# Fitting a minibinder to a MoaD/ThiS family protein

How can a helical binder grip a site made largely of strands and loops? On this MoaD/ThiS family protein from Aquabacterium sp., greasy side chains lie among arginines, glutamines and exposed backbone groups, beside a glycine-rich tail. A partner must cover the nonpolar surface without leaving polar groups buried and unpaired.

Target sequence: MKITVRYFAQVRELLGPGEDLHWLADATDVPATVGELRQWLIGRSPQHAQALDASLPLRAACNQLMCSAQEPLPGGAEIAFFPPVTGG

Starting binder, 90 residues: GDEEIEKMVREIFKLTKKADGEDLTDDEKKVLKDIGKKYPKYSDFVLLAYFLLQPIVFYNKGGSEEDLEDQARTIVNIVKNDYRQLLKNQ

Co-folded model of the target and the binder:
């Protein structure tokens, strides 16, 4: 399975513009949803944990459509993480 | 449609690059209001778009102009389809 991740604003400052992720067909612990992907990324390094921490109110999109943490991850998807809207 | 919103975003982005703080000044409010009049189809999106672009500029000041514009265009295109729902949830 192949996923492209893009980071924006404060997430980009910490992690750069994005990552290309690959899981082999026999891989274990492959994330099935956008929320599981975020948790998988949090486990990669201290910098990922800081930038993507579960308490941060980040928004996500799958293939340029806003989505929830429950959104399934189709192979080849582009997932974006970006800060919330503040105008409230 | 899409060409109009990209023109609007470029104008808002110019304002965010000049901004000195989080709070809108009276001059900035006037500029955003004028942008809303120029692009009436998206007039209720102007403030949301400004605040979406603000952290891009703030956290990536050292980035290239092309990188900042790519981020801005990408985020606004993501949000434009659902922004009214986002405004209700704020």
């Amino acid at each position: 399975m192949k996923i492209t991740v893009r980071y924006f604003a404060q997430v980009r400052e910490l992690l750069g513009p994005g990552e290309d992720l690959h899981w082999l067909a026999d891989a274990t612990d492959v994330p099935a949803t956008v929320g599981e992907l975020r948790q998988w990324l949090i486990g990669r390094s201290p910098q990922h944990a800081q930038a993507l921490d579960a308490s941060l109110p980040l928004r996500a999109a799958c293939n340029q459509l806003m989505c929830s943490a429950q959104e399934p991850l189709p192979g080849g998807a582009e997932i974006a993480f970006f800060p919330p809207v503040t105008g409230g | 449609g899409d060409e109009e919103i990209e023109k609007m975003v470029r104008e808002i982005f110019k304002l965010t690059k000049k901004a000195d703080g989080e709070d809108l000044t009276d001059d900035e409010k006037k500029v955003l209001k004028d942008i809303g009049k120029k692009y009436p189809k998206y007039s209720d999106f102007v403030l949301l778009a400004y605040f979406l672009l603000q952290p891009i500029v703030f956290y990536n000041k050292g980035g290239s102009e092309e990188d900042l514009e790519d981020q801005a265009r990408t985020i606004v295109n993501i949000v434009k389809n659902d922004y009214r729902q986002l405004l209700k949830n704020q």

All structures and binding effects described here are computed predictions, not experimental measurements. The binder approaches the site with its third and fourth helices. Each round makes substitutions in the parent, the best binder so far, and compares the variant with it.

## Round 1: Pro55 to Asp and Asp67 to Thr

The binder's Pro55, in helix 3, rests against the target's Pro83, while Asp67, in helix 4, forms a salt bridge with the target's Arg12. With both replaced, the modelled interaction gets weaker.

No reliable pose emerges. Adding charge beside a nonpolar ring could be costly, as could losing the salt bridge, but the two effects cannot be separated.

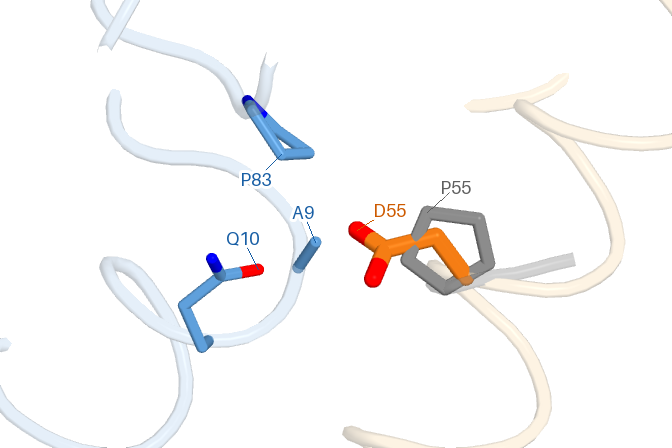
Pro55 to Asp, overlaid on the parent's pose near the target's Ala9, Gln10 and Pro83, with the old side chain gray, the new one orange and target residues blue. Throughout, dashed lines are the polar contacts of just the one model drawn; a bond that most other predictions lack is treated as absent in the text.

## Round 2: Pro55 to Phe and Tyr59 to Ser

Pro55 changes again, now with its helix 3 neighbor Tyr59, which lies against the target's Ala9 and Gln10. The predicted effect is negative.

The variant cannot be placed with confidence. Phenylalanine may crowd the interface, or serine may leave the tyrosine's patch uncovered.

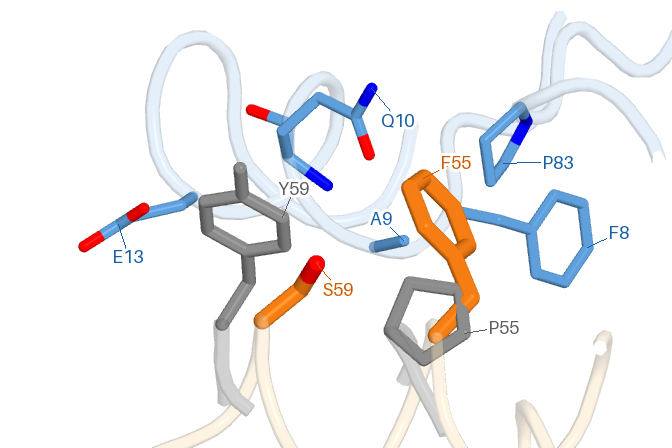
Pro55 to Phe and Tyr59 to Ser, overlaid on the parent's pose near the target's Phe8, Ala9, Gln10, Glu13 and Pro83.

## Round 3: Ile56 to Phe

Ile56, in helix 3, only grazes the target's Ala9. The phenylalanine variant is expected to be a weaker binder.

Its pose is uncertain. A light contact need not mean spare room, and a rigid ring may fit poorly where a compact, branched chain sat.

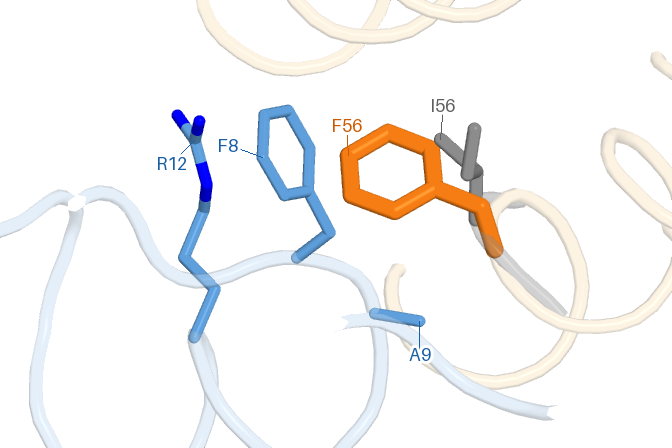
Ile56 to Phe, overlaid on the parent's pose near the target's Phe8, Ala9 and Arg12.

## Round 4: Val79 to Thr and Asn81 to Gly

In helix 4, Val79 brushes the target's Met66 and Phe82, and Asn81 brushes its Leu65. Together, the substitutions weaken the modelled interaction.

No dependable pose results, and such faint contacts explain little. Both new residues may destabilize the helix, glycine especially.

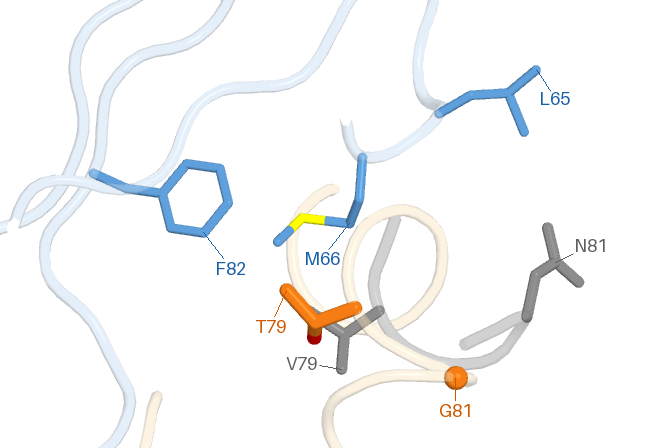
Val79 to Thr and Asn81 to Gly, with the target's Leu65, Met66 and Phe82.

## Round 5: Phe51 to Leu

Phe51, in helix 3, lies against Gly87 in the target's tail. With leucine there, predicted binding is essentially unchanged.

Leucine contacts the target's Val85 instead, apparently trading one nonpolar contact for another. The starting design remains the parent.

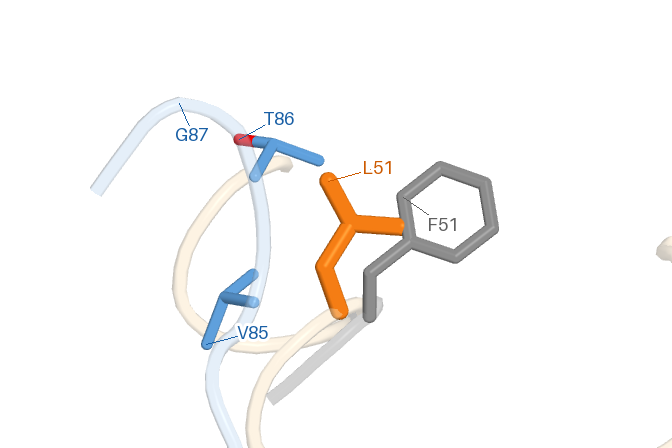
Phe51 to Leu, with the target's Val85, Thr86 and Gly87.

## Round 6: Gln71 to Asp

From helix 4, Gln71 nestles against the target's Phe8 and Arg12 and hydrogen-bonds to the backbone of its Ala9. Aspartate has a negative predicted effect.

There is no trustworthy pose. Although an acid near arginine looks attractive, aspartate is shorter and cannot donate a hydrogen bond, so it probably cannot reproduce glutamine's fit.

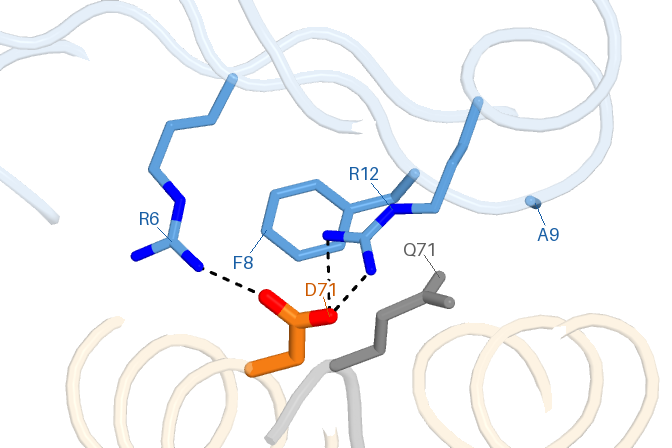
Gln71 to Asp, with the target's Arg6, Phe8, Ala9 and Arg12.

## Round 7: Tyr59 to Leu

Tyr59, which covers the target's Ala9 and Gln10, now changes alone. The modelled interaction gets weaker.

The pose again becomes uncertain. Like serine earlier, leucine lacks tyrosine's reach and flat ring, suggesting that hydrophobicity alone is insufficient here.

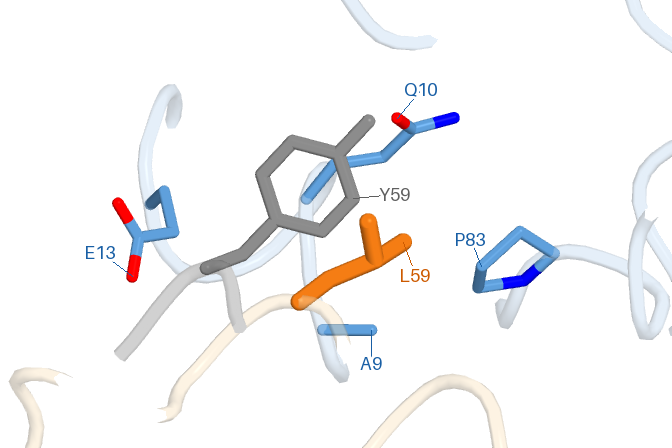
Tyr59 to Leu, with the target's Ala9, Gln10, Glu13 and Pro83.

## Round 8: Gln71 to Gly

This substitution removes the side chain that meets the target's Phe8, Ala9 and Arg12. A weaker binder is expected.

No convincing pose is found. Glycine can loosen a helix, but together with aspartate, the result points to a need for glutamine's length and amide.

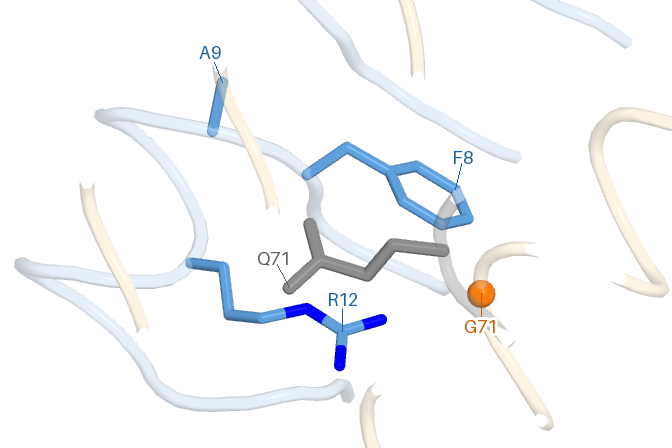
Gln71 to Gly, with the target's Phe8, Ala9 and Arg12.

## Round 9: Pro55 to Ala

Pro55, the contact with the target's Pro83, is replaced on its own. The predicted effect is neutral.

Alanine makes no consistent contact, and the binder shifts. Its Leu48 and Leu52 leave the target's Val85, and its Tyr59 leaves the target's Ala9. In exchange, binder Lys33 reaches that valine, and binder Asp44 pairs with the target's Arg59 and touches its Met66. These changes seem to cancel. Proline appears dispensable, but the parent stays.

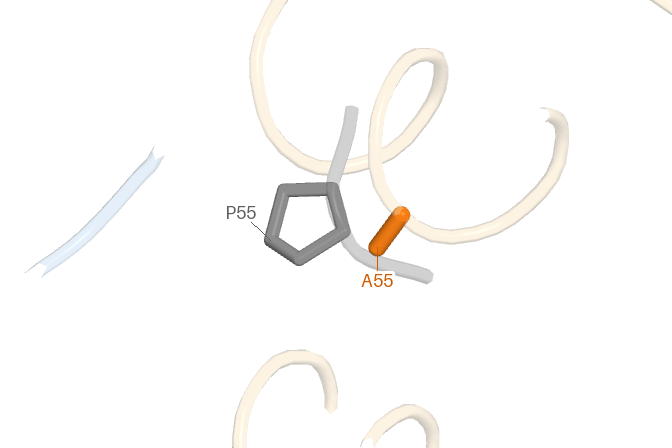
Pro55 to Ala, with the old binder overlaid on the new pose and no target residue close enough to draw.

## Round 10: Asp70 to Glu

Asp70, in helix 4, forms a salt bridge with the target's Arg6. Lengthening it by one methylene makes the modelled interaction much stronger.

Glu70 pairs with the target's Arg12 instead, and the pose shifts. The binder's Asp23 gains a hydrogen bond to the backbone of target Gly88, its Phe51 meets target Val85, and its Leu52 meets target Met66. Binder Leu48 and Leu52 release Val85, and binder Ile75 leaves target Phe8. The gain may reflect this overall reseating more than any single bond. This variant becomes the parent.

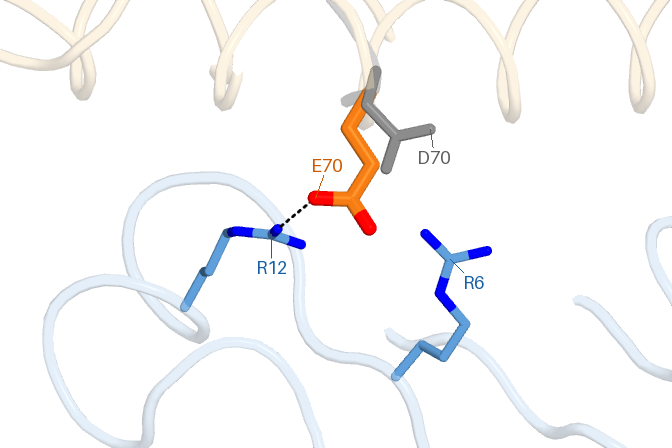
Asp70 to Glu, with the target's Arg6 and Arg12.

## Round 11: Leu52 to Arg and Gln71 to Met

In the new parent, helix 3's Leu52 sits on the target's Met66 and Phe82, while Gln71 still engages its Phe8, Ala9 and Arg12. The predicted effect is strongly negative.

No reliable pose remains. Arginine brings charge to a greasy patch, and methionine lacks glutamine's amide. Either could be responsible.

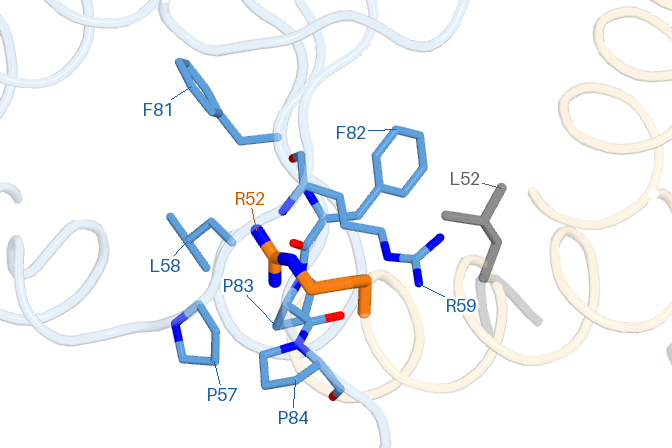
Leu52 to Arg, overlaid on the parent's pose near the target's Pro57, Leu58, Arg59, Phe81, Phe82, Pro83 and Pro84.

## Round 12: Leu48 to Tyr

Leu48, in helix 3, now only skims the target's Arg59 and Met66. With tyrosine, the design is expected to be a much weaker binder.

Its placement is uncertain. The old contacts do not explain so large a loss, though the bulky ring might obstruct the new pose.

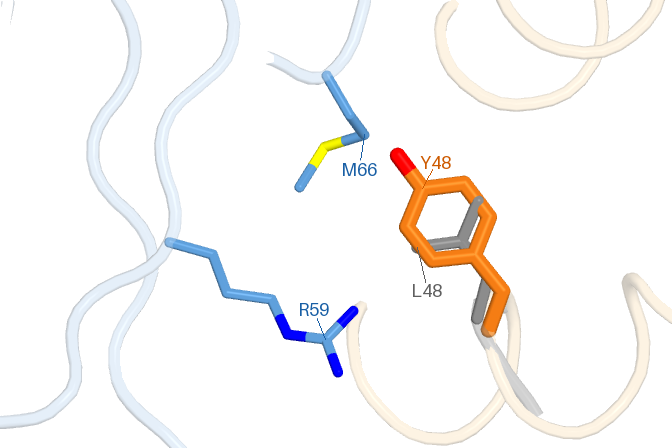
Leu48 to Tyr, overlaid on the parent's pose near the target's Arg59 and Met66.

## Round 13: Leu52 to Met and Gln85 to Ser

Leu52 covers the target's Met66 and Phe82, and Gln85, in helix 4, leans on its Leu65. The modelled interaction weakens sharply.

Met52 retains only the Phe82 contact, and Ser85 scarcely reaches Leu65. The binder also loses hydrogen bonds to the target's tail, from Asp23 to Gly88 and from Gln54 to Thr86. Thinner packing may loosen the whole interface, though neither substitution can be singled out.

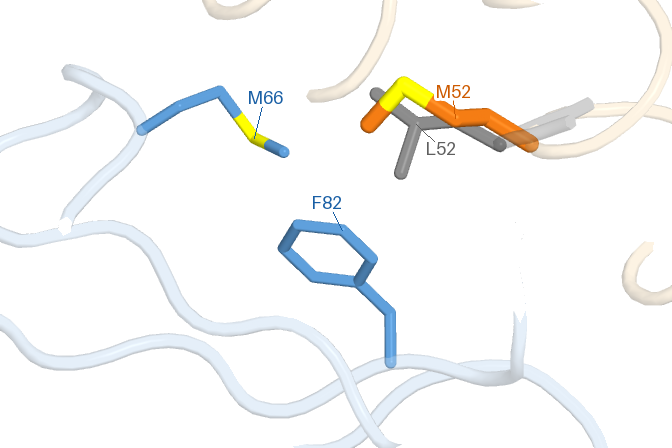
Leu52 to Met, with the target's Met66 and Phe82.

## Round 14: Ile56 to Thr

In the parent's pose, Ile56 fits against the target's Phe8 and Ala9. Threonine's predicted effect is large and negative.

No confident placement is found. Threonine keeps the branching but is smaller and more polar. Considered alongside phenylalanine, it suggests that both shape and nonpolar character matter.

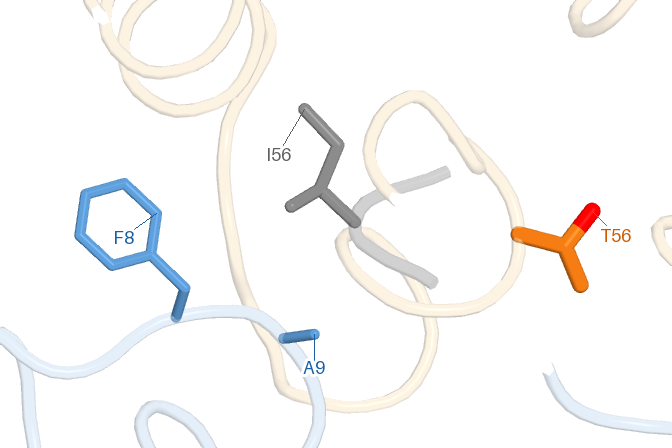
Ile56 to Thr, overlaid on the parent's pose near the target's Phe8 and Ala9.

## Round 15: Asp82 to Leu

The binder's Asp82, in helix 4, touches the target's Leu65 and Met66 and hydrogen-bonds to the Met66 backbone. Leucine makes the modelled interaction far weaker.

It still touches Met66 but cannot form that bond. Binder Leu52 also loses target Met66, and binder Ile78 loses target Ala61. Despite its greasy surroundings, this position probably needs a polar partner for the backbone.

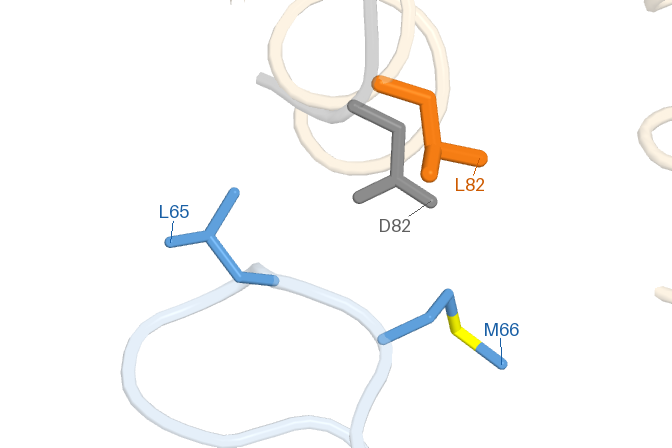
Asp82 to Leu, with the target's Leu65 and Met66.

## Round 16: Gln85 to Arg

Gln85, which rests on the target's Leu65, now changes alone. The variant is expected to be a stronger binder.

Arginine keeps that contact and adds a hydrogen bond to the target's Met66 backbone, while binder Asn81 settles against Leu65 too. A long chain with a polar tip seems to suit this loop, consistent with short serine's poor reach. Arg85 is carried forward.

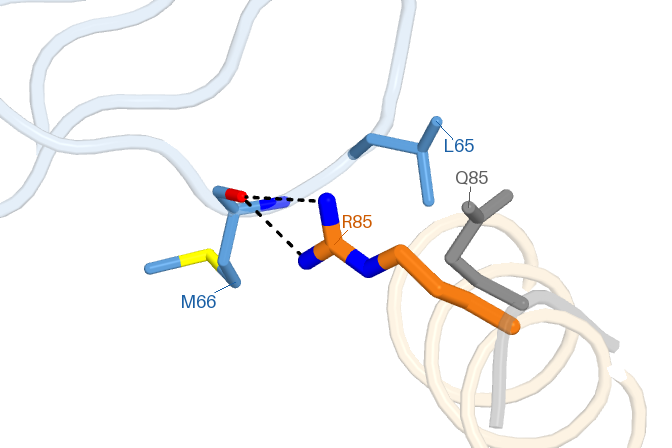
Gln85 to Arg, with the target's Leu65 and Met66.

## Round 17: Phe51 to Ser and Asp82 to Gln

The binder's Phe51 lies on the target's Val85, and its Asp82 touches the target's Met66 and bonds to that residue's backbone. The predicted effect is positive.

Ser51 hydrogen-bonds to the target's Arg59, and Gln82, unlike leucine, preserves both interactions with Met66. Binder Asn77 gains contact with target Gln64, while binder Pro55 and Asn81 lose their packing on target Val85 and Leu65, respectively. The new bond may help, as may the neutral amide, but credit belongs to the pair. Both enter the parent.

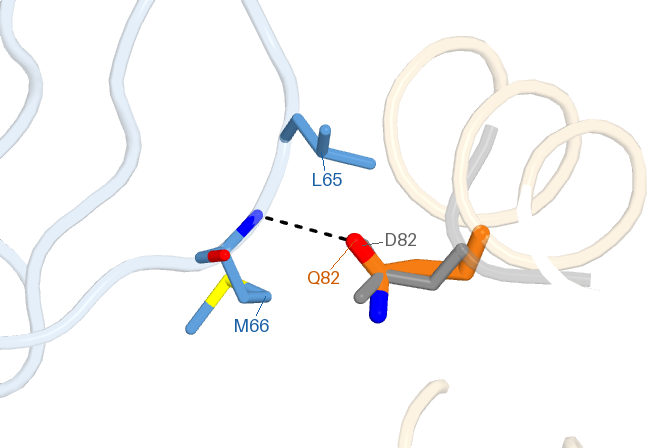
Asp82 to Gln, with the target's Leu65 and Met66.

## Round 18: Glu70 to Lys

This substitution reverses the charge of Glu70, which forms a salt bridge with the target's Arg12. The modelled interaction stays about the same.

Lysine has no persistent target contact. The bridge therefore seems dispensable in this parent and may not explain glutamate's earlier gain. Perhaps leaving aspartate behind mattered more. Glu70 is retained.

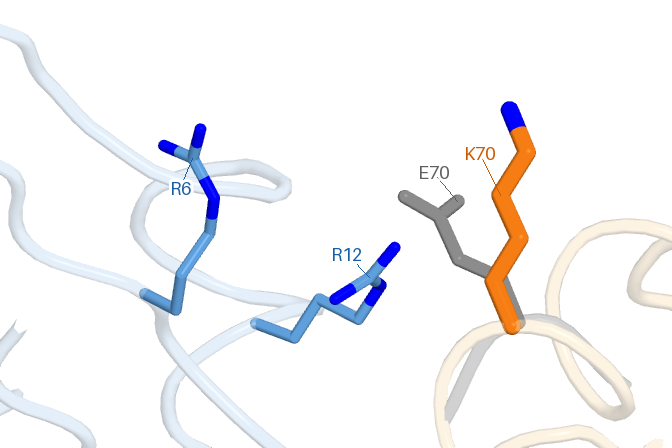
Glu70 to Lys, with the target's Arg6 and Arg12.

## The resulting design

The best design comes from round 17 and carries Phe51 to Ser, Asp70 to Glu, Asp82 to Gln and Gln85 to Arg. It is expected to be a much stronger binder than the starting design, and its interface is predicted with confidence.

Final sequence: GDEEIEKMVREIFKLTKKADGEDLTDDEKKVLKDIGKKYPKYSDFVLLAYSLLQPIVFYNKGGSEEDLEEQARTIVNIVKNQYRRLLKNQ

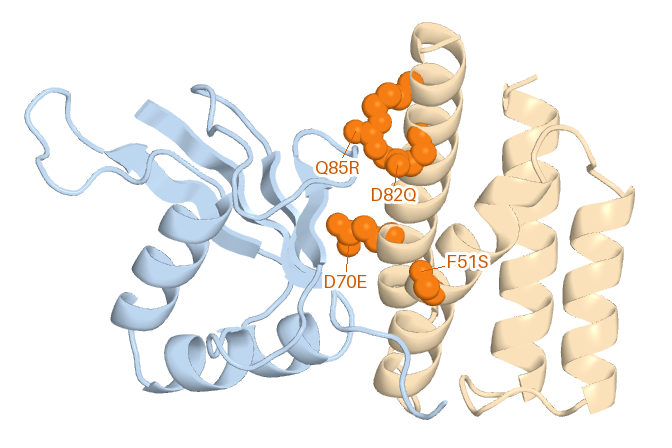
The final complex, with the target pale blue, the binder pale orange and side chains that differ from the start as orange spheres.

## What this target wants from a binder

Around the target's Phe8, Ala9, Gln10 and Arg12, the predictions favor a close fit: branched, nonpolar Ile56, aromatic Tyr59, and Gln71 with its backbone hydrogen bond. The binder's Thr74 and Asp67 add packing and a salt bridge, though neither is tested alone. At binder position 70, glutamate is favored over the starting aspartate, yet negative charge appears optional in the final design.

Over the target's Met66 and Phe82, the favored design places nonpolar Leu52 and Ile78. Along the target's loop from Gln64 to Met66, the predictions favor polar side chains that can pack or bond to backbone, as the binder's Asn77, Asn81, Gln82 and Arg85 do. Binder position 51 needs no aromatic ring, and serine there can pair with the target's Arg59. The binder's Gln54 and Phe58 hold the target's tail.

The predictions argue against larger rings at binder positions 48 and 56, smaller side chains at 56, 59 and 71, and a purely hydrophobic residue at 82. They favor covering this target's nonpolar patches while giving its exposed backbone hydrogen-bond partners.